Mutating a minibinder against a response regulator receiver protein

The target is a response regulator receiver protein from Desulfonatronospira, possibly a single domain of it: MTTSQVLFISTEDHDEQVQNMLVDYGVQVTKISSMQELKEPETKGEYSIVFLDLDLPCVSNNSIYWLRKMTGQAWIIGLSSKRYHPELKESMRSDIFAVLGKPAHSRELQYCLHSLFDLQDG

The starting design is an 87-residue minibinder: SEFERLANFLIEQILYVFRANPADADDPKIQAEIKPAVKRIFKRFSKWLTKDQMREILKESHKKIKKEEPEVAKLYKVAFEALDELN

Here is the predicted structure of the unmutated complex.
Amino acid sequence: MTTSQVLFISTEDHDEQVQNMLVDYGVQVTKISSMQELKEPETKGEYSIVFLDLDLPCVSNNSIYWLRKMTGQAWIIGLSSKRYHPELKESMRSDIFAVLGKPAHSRELQYCLHSLFDLQDG
Amino acid sequence: SEFERLANFLIEQILYVFRANPADADDPKIQAEIKPAVKRIFKRFSKWLTKDQMREILKESHKKIKKEEPEVAKLYKVAFEALDELN
């Protein structure tokens, strides 16, 4: 069985709700606190989905572009406490699949995951 | 209601795209770069919402945004075009 790997990049424990829902999808979940941890051998690899805390100071169009490269073009779901991210206009057009609030609403997460798994089947 | 939640979620996804680009709202090059992103959003939500429902949701949102964020409201023409162009 090909393993679907999901990556969380966040320093907050509020992401535990999202991680618990992901267990119901039978996926492996790796959590790191910064993009630089992807260089470590135990976390390096291909991922299908990345949940990225957009409030982290390291987040930029460039770092999101590199994140997709390092993860094998993972779909990025942003987690945000803000109404907008003017610094990410390029990423919002092309690299970010969806943005969820903090805490993530379970139904909105379900809509995202359903959409992503349908794309993989399709 | 589920409909209200879906409608709000749809508009939030569109607004994250639009609010990242308000200074460039009149630039046809930027408008053309935004349209594919908005089309992907509408295609994703078409599993739960009809094209007519999405159009009405967009119309209601446009009225509110016109009052509060007029530069962002300019990009709604791109959203209506994207919706009309869906298969």
């Amino acid at each position: 069985m090909t393993t679907s790997q999901v990556l969380f990049i966040s320093t907050e424990d509020h992401d535990e709700q999202v991680q618990n829902m992901l267990v119901d999808y039978g996926v492996q979940v790796t959590k790191i606190s910064s993009m630089q941890e992807l260089k470590e051998p135990e976390t390096k690899g291909e991922y299908s989905i990345v949940f990225l805390d957009l409030d982290l100071p390291c987040v930029s169009n460039n770092s999101i572009y590199w994140l997709r490269k390092m993860t094998g073009q993972a779909w990025i779901i942003g987690l945000s406490s803000k109404r907008y991210h003017p610094e990410l206009k390029e990423s919002m057009r092309s690299d970010i699949f969806a943005v969820l609030g903090k805490p993530a609403h379970s139904r909105e997460l379900q809509y995202c995951l359903h959409s992503l798994f349908d794309l993989q089947d399709g | 209601s589920e409909f209200e939640r879906l409608a709000n979620f749809l508009i939030e996804q569109i607004l994250y795209v639009f609010r990242a680009n308000p200074a460039d709202a009149d630039d046809p090059k930027i408008q053309a770069e935004i349209k594919p992103a908005v089309k992907r959003i509408f295609k994703r939500f078409s599993k739960w919402l009809t094209k007519d429902q999405m159009r009405e949701i967009l119309k209601e949102s446009h009225k509110k945004i016109k009052k509060e964020e007029p530069e962002v409201a300019k990009l709604y023409k791109v959203a209506f075009e994207a919706l009309d162009e869906l298969n």

Every structure and effect here is computed, coming from comparisons of predicted interfaces rather than from measurements.

We begin with A20I and A37E, a pair predicted to diminish binding sharply. In the binder's first helix, A20 rests against the target's K89 and M92, whereas isoleucine keeps only K89. In the second helix, position 37 lies against the target's R93 as either alanine or glutamate, and the new charge forms no salt bridge. These spots may have little room for larger side chains, though we cannot tell which mutation is responsible.

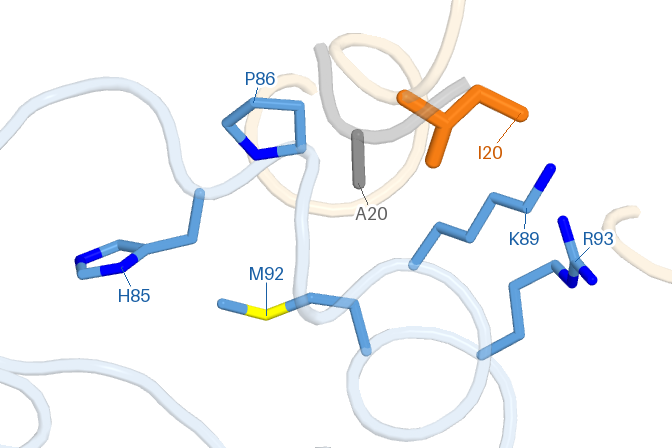
A20I near the target's K89, M92 and R93, with the old side chain in gray, the new one in orange and target residues in blue. Each close-up shows one of several predicted models, with close polar atoms joined by dashes; only those that persist from model to model count as bonds in the text.

The second trial makes W48F and Y76F, and the modelled interaction stays about the same. W48, in the binder's second helix, touches the target's Y111 and H114, while the smaller phenylalanine reaches only Y111. Position 76, in the fourth helix, has no lasting contact either way. A single aromatic ring at 48 seems to be enough.

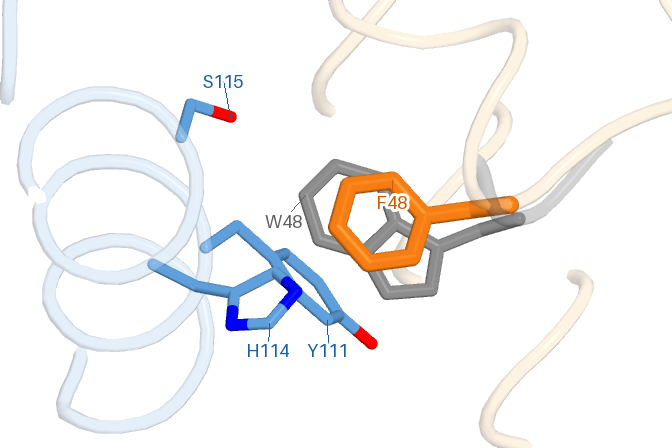
W48F beside the target's Y111, H114 and S115.

Next come D24E and R44A, with no real change in predicted binding. The binder's loop residue 24 keeps its salt bridge to the target's K89. In the second helix, alanine at 44 still touches the target's F97 but gives up arginine's hydrogen bond to that residue's backbone and its contact with S115. The binder's R40 meanwhile settles against the target's W75, which may compensate.

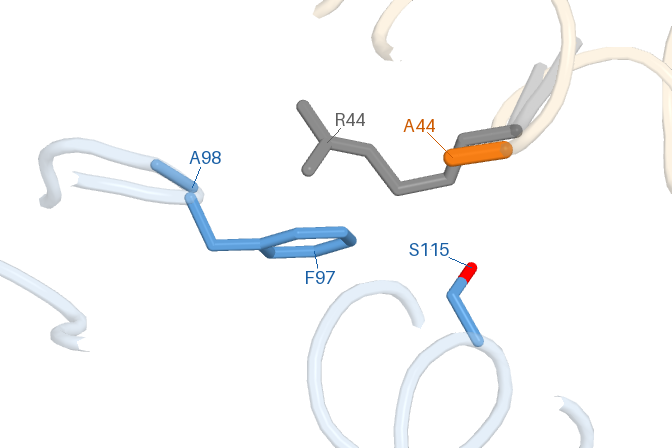
R44A with the target's F97, A98 and S115.

With F3Y and F18I, the design is predicted to bind more tightly. Both positions are in the binder's first helix, and neither holds a steady contact with the target before or after, so the contacts do not explain the gain. An effect on how the helix sits is possible, but we cannot assign it to either mutation. Both are carried forward in the new running best.

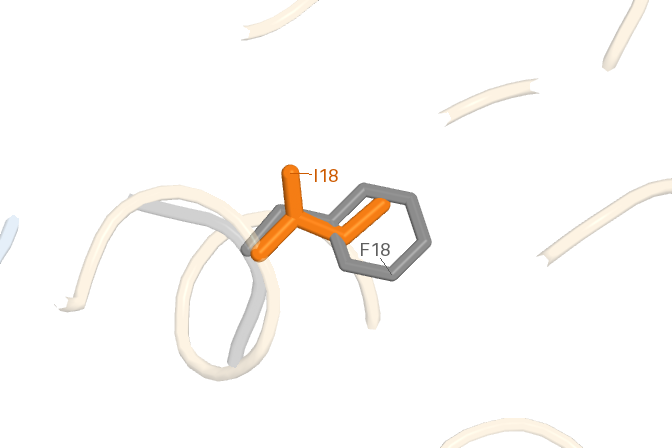
F18I, with no target residue near enough to be drawn.

The fifth trial combines D24K and E69Q, and the modelled interaction gets weaker. Both sit in binder loops. In the running best, D24 only grazes the target's K89, while E69 forms a salt bridge with the target's R83. Neither replacement holds a contact. Removing negative charge near these basic residues is a plausible cause, though the two mutations are not tested apart.

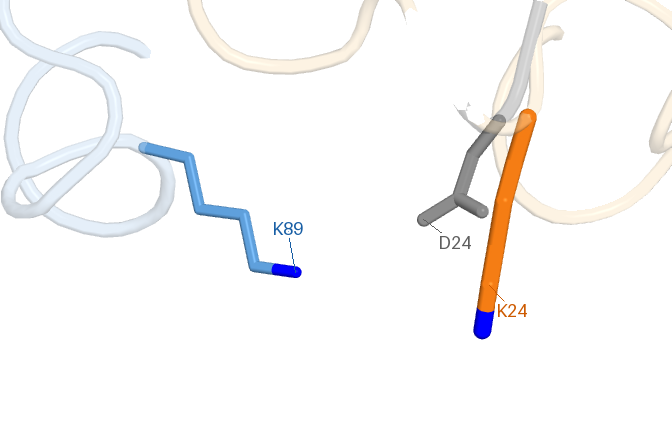
D24K and the target's K89.

R5E, in the binder's first helix, leaves predicted binding essentially unchanged. Arginine hydrogen bonds to the target's H105 and lies against both H105 and R107. Glutamate trades these for a salt bridge with R107, while the binder's E2 loses its hydrogen bond to the target's Y111. The gains and losses may simply cancel, so we keep the arginine.

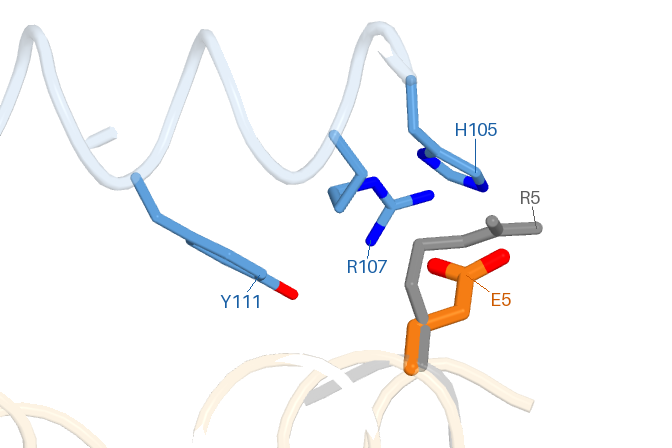
R5E among the target's H105, R107 and Y111.

Now take Y16F with E33M, which is predicted to bind about as tightly as the running best. Without its hydroxyl, position 16 in the binder's first helix cannot hydrogen bond to the backbone of the target's K82, but the ring still meets R83, Y84, M92 and V99. In the second helix, methionine at 33 replaces a salt bridge to the target's R93 with simple packing. Neither polar link appears essential.

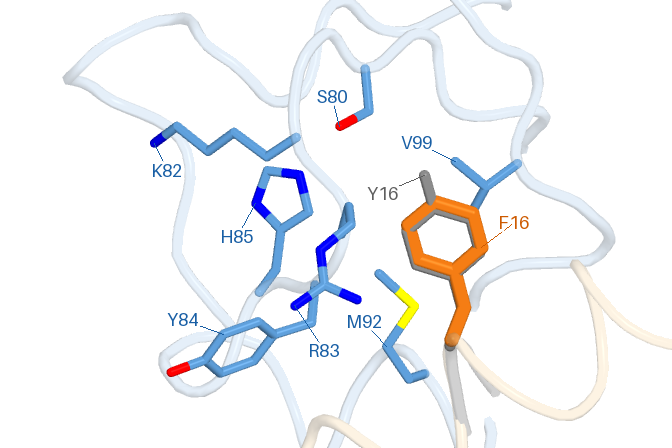
Y16F with target residues including K82, R83, Y84, M92 and V99.

The eighth trial brings I30Q and R44N into the binder's second helix, and the modelled interaction holds level. I30 only brushes the target's R93, whereas glutamine hydrogen bonds to it. Asparagine at 44 behaves as alanine did, keeping the touch on the target's F97 but losing the backbone hydrogen bond and S115. Once again the binder's R40 picks up the target's W75.

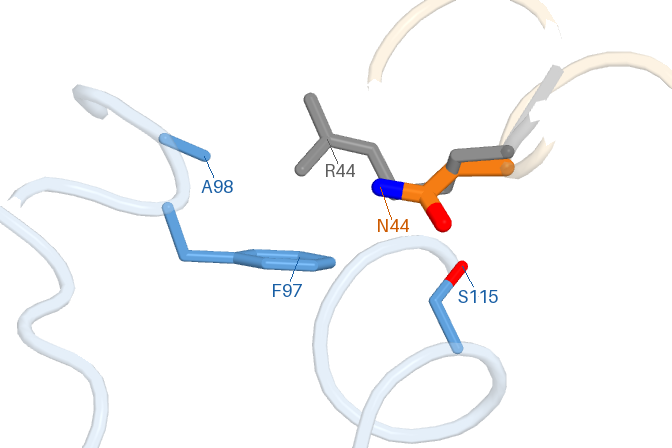
R44N next to the target's F97, A98 and S115.

E2Q together with E33A makes little difference to predicted binding. At the start of the binder's first helix, E2 has a salt bridge to the target's R107 and a hydrogen bond to Y111, and glutamine hardly reaches either. Alanine at 33 still touches the target's R93, without the charge pairing. Such salt bridges may be worth little because water competes for exposed charges.

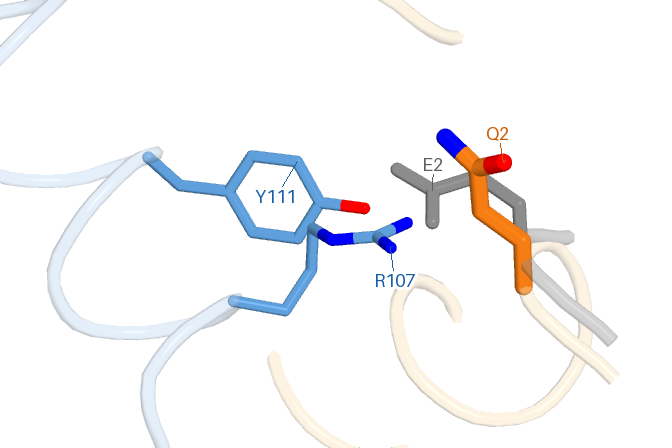
E2Q with the target's R107 and Y111.

When F9M is paired with E33S, the design is predicted to bind more weakly. F9, in the binder's first helix, nestles among the target's L100, E108, Y111 and C112. Methionine keeps E108 and Y111 but loses the hydrophobic L100 and C112. Serine at 33 turns the salt bridge with the target's R93 into a hydrogen bond. Since other replacements at 33 are tolerated, the loss of the broad, rigid ring at 9 is the likelier cause, although F9M is not tested alone.

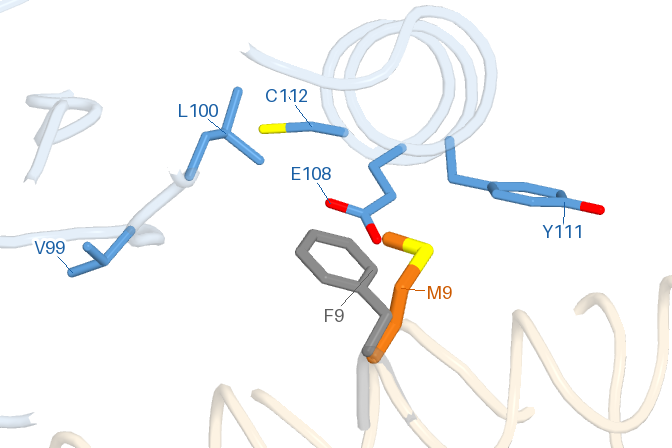
F9M beside the target's L100, E108, Y111 and C112.

Q13V is a single mutation in the binder's first helix, and the modelled interaction gets far weaker. Glutamine lies against the target's A98 and hydrogen bonds to the backbone of V99, both in a strand. With valine, the binder can no longer be placed on the target with confidence, so we have no new contacts to read. Valine is shorter, cannot make that hydrogen bond and suits a helix less well. A reasonable inference is that Q13 anchors the helix to the strand.

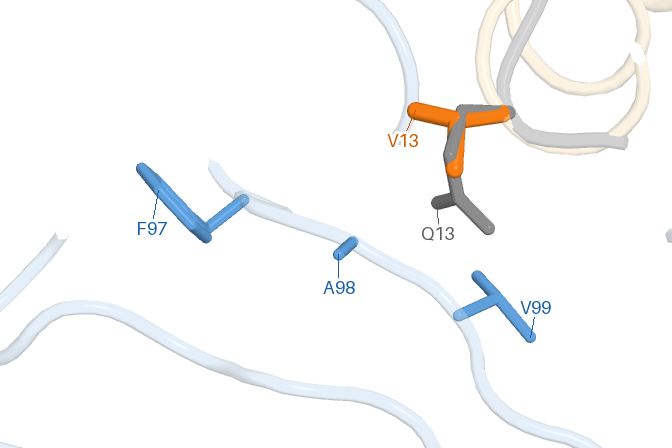
Q13V near the target's F97, A98 and V99.

The twelfth trial, P22V, is predicted to boost binding. In the loop after the binder's first helix, proline makes no stable contact, whereas valine rests on the target's Y84. Its neighbours gain too: the binder's A20 picks up the target's M92, and the binder's N21 packs against the target's R93 and hydrogen bonds to the backbone of K89. Removing proline's constraint on the backbone may let this whole stretch settle onto the target. P22V joins the running best.

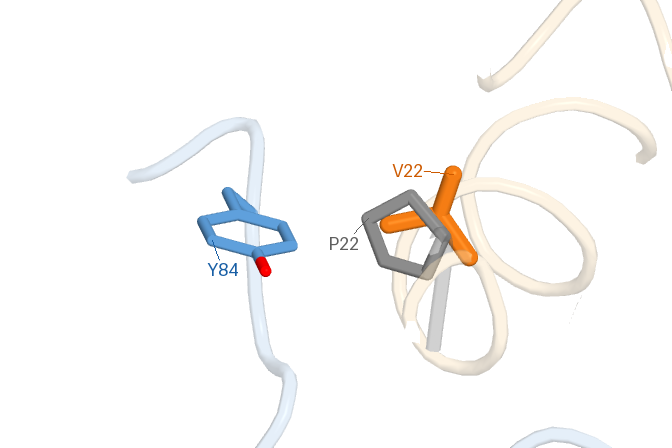
P22V and the target's Y84.

After K47D, in the binder's second helix, predicted binding is much as before. Lysine forms a salt bridge with the target's D118. Aspartate puts a like charge near D118 but hydrogen bonds to the target's H114, perhaps offsetting the repulsion. The binder's V22 also loses the target's Y84, which suggests that this contact alone does not account for the benefit of P22V.

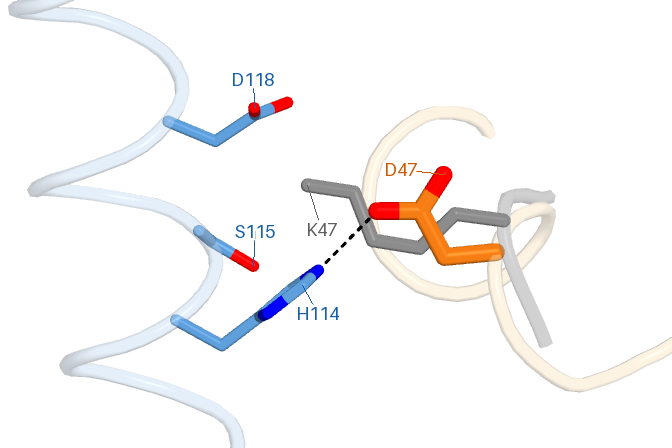
K47D with the target's H114, S115 and D118.

Then N21Q lengthens an amide side chain at the end of the binder's first helix, with no appreciable effect on the modelled interaction. Like asparagine, glutamine packs against the target's K89 and R93 and hydrogen bonds to R93 and the K89 backbone. Either length seems to fit, although the binder's V22 again slips off the target's Y84.

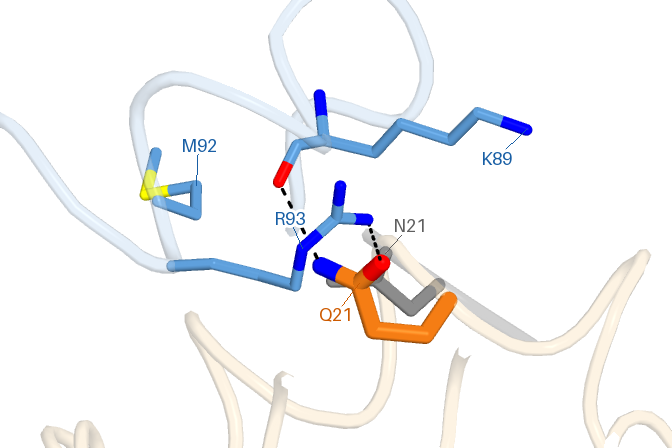
N21Q alongside the target's K89, M92 and R93.

With R40K, in the binder's second helix, the design is predicted to bind about equally well. Arginine hydrogen bonds to the backbone of the target's R93, while lysine keeps the positive charge but finds no steady partner. That bond appears to be dispensable.

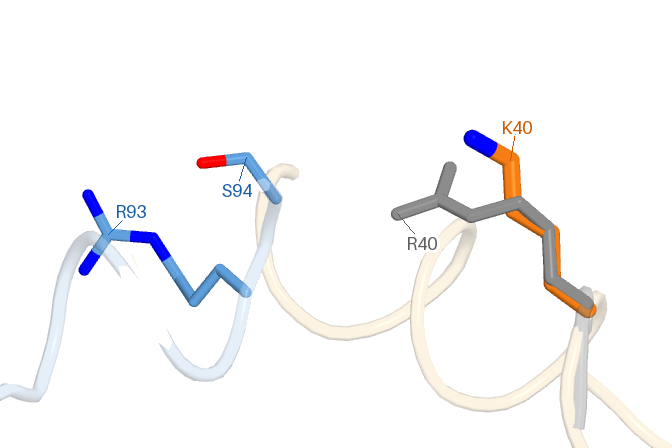
R40K near the target's R93 and S94.

The sixteenth trial is Y16H, and the modelled interaction is neither clearly stronger nor weaker. In the running best, the binder's tyrosine hydrogen bonds to the backbone of the target's K82 and touches R83, H85, M92 and V99. The smaller histidine keeps only V99. A new hydrogen bond from the binder's E69 to the target's Y84 may help, but the contacts do not fully explain why so much can be lost so cheaply.

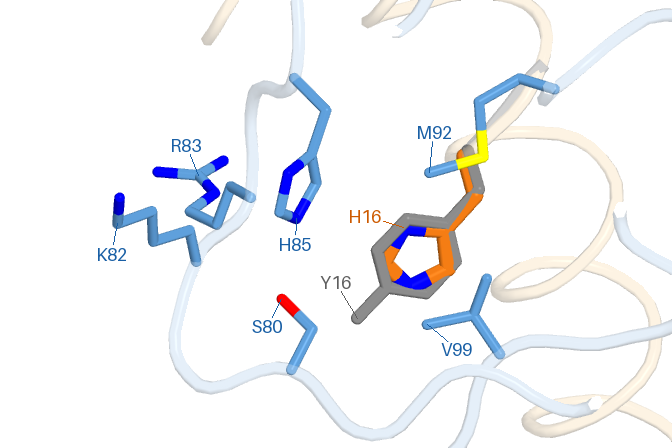
Y16H with target residues including K82, R83, H85, M92 and V99.

E33V, for its part, leaves predicted binding about where it was. Valine still lies against the target's R93, without the salt bridge. Elsewhere, the binder's E69 gains a hydrogen bond to the target's Y84, the binder's Y16 loses the target's K82 and R83, and the binder's N21 loses its bond to the target's K89 backbone. Position 33 again seems not to need a charge.

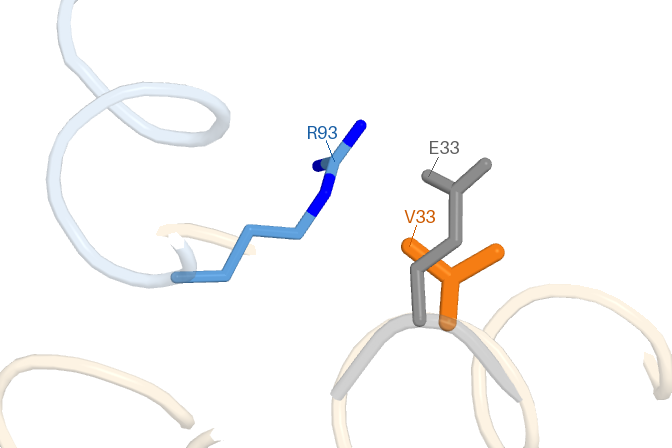
E33V beside the target's R93.

The overall best design carries F3Y, F18I and P22V. It is predicted to bind far more tightly than the starting design, with a confidently modelled interface.

Its sequence is: SEYERLANFLIEQILYVIRANVADADDPKIQAEIKPAVKRIFKRFSKWLTKDQMREILKESHKKIKKEEPEVAKLYKVAFEALDELN

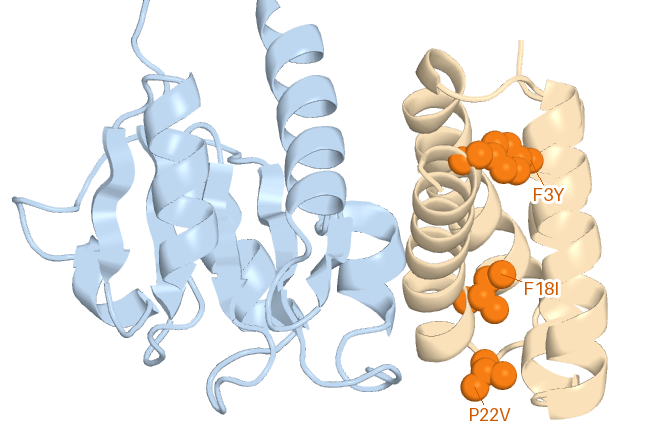
The whole final complex, with the target in pale blue, the binder in pale orange and side chains that differ from the start as orange spheres.

So what does this target want from a binder? Above all, the predictions favor glutamine at binder position 13, reaching the backbone of the target's V99, and probably an aromatic ring at 9, against the target's L100, Y111 and C112. They favor valine over proline at 22, near the target's Y84, and the pairing of tyrosine at 3 with isoleucine at 18, although those two make no steady contact. On the evidence of paired mutations, they also favor keeping alanine at binder positions 20 and 37, beside the target's K89, M92 and R93, and acidic residues at 24 and 69, facing the target's K89 and R83.

The predictions leave more freedom elsewhere on the binder. Smaller rings serve at 16 and 48, either amide serves at 21, and the charged residues at 2, 5, 33, 40, 44 and 47 can be replaced in the ways tried at little cost. What they disfavor is valine at 13, larger side chains at 20 and 37 together, the loss of both loop acids and, most likely, giving up the ring at 9.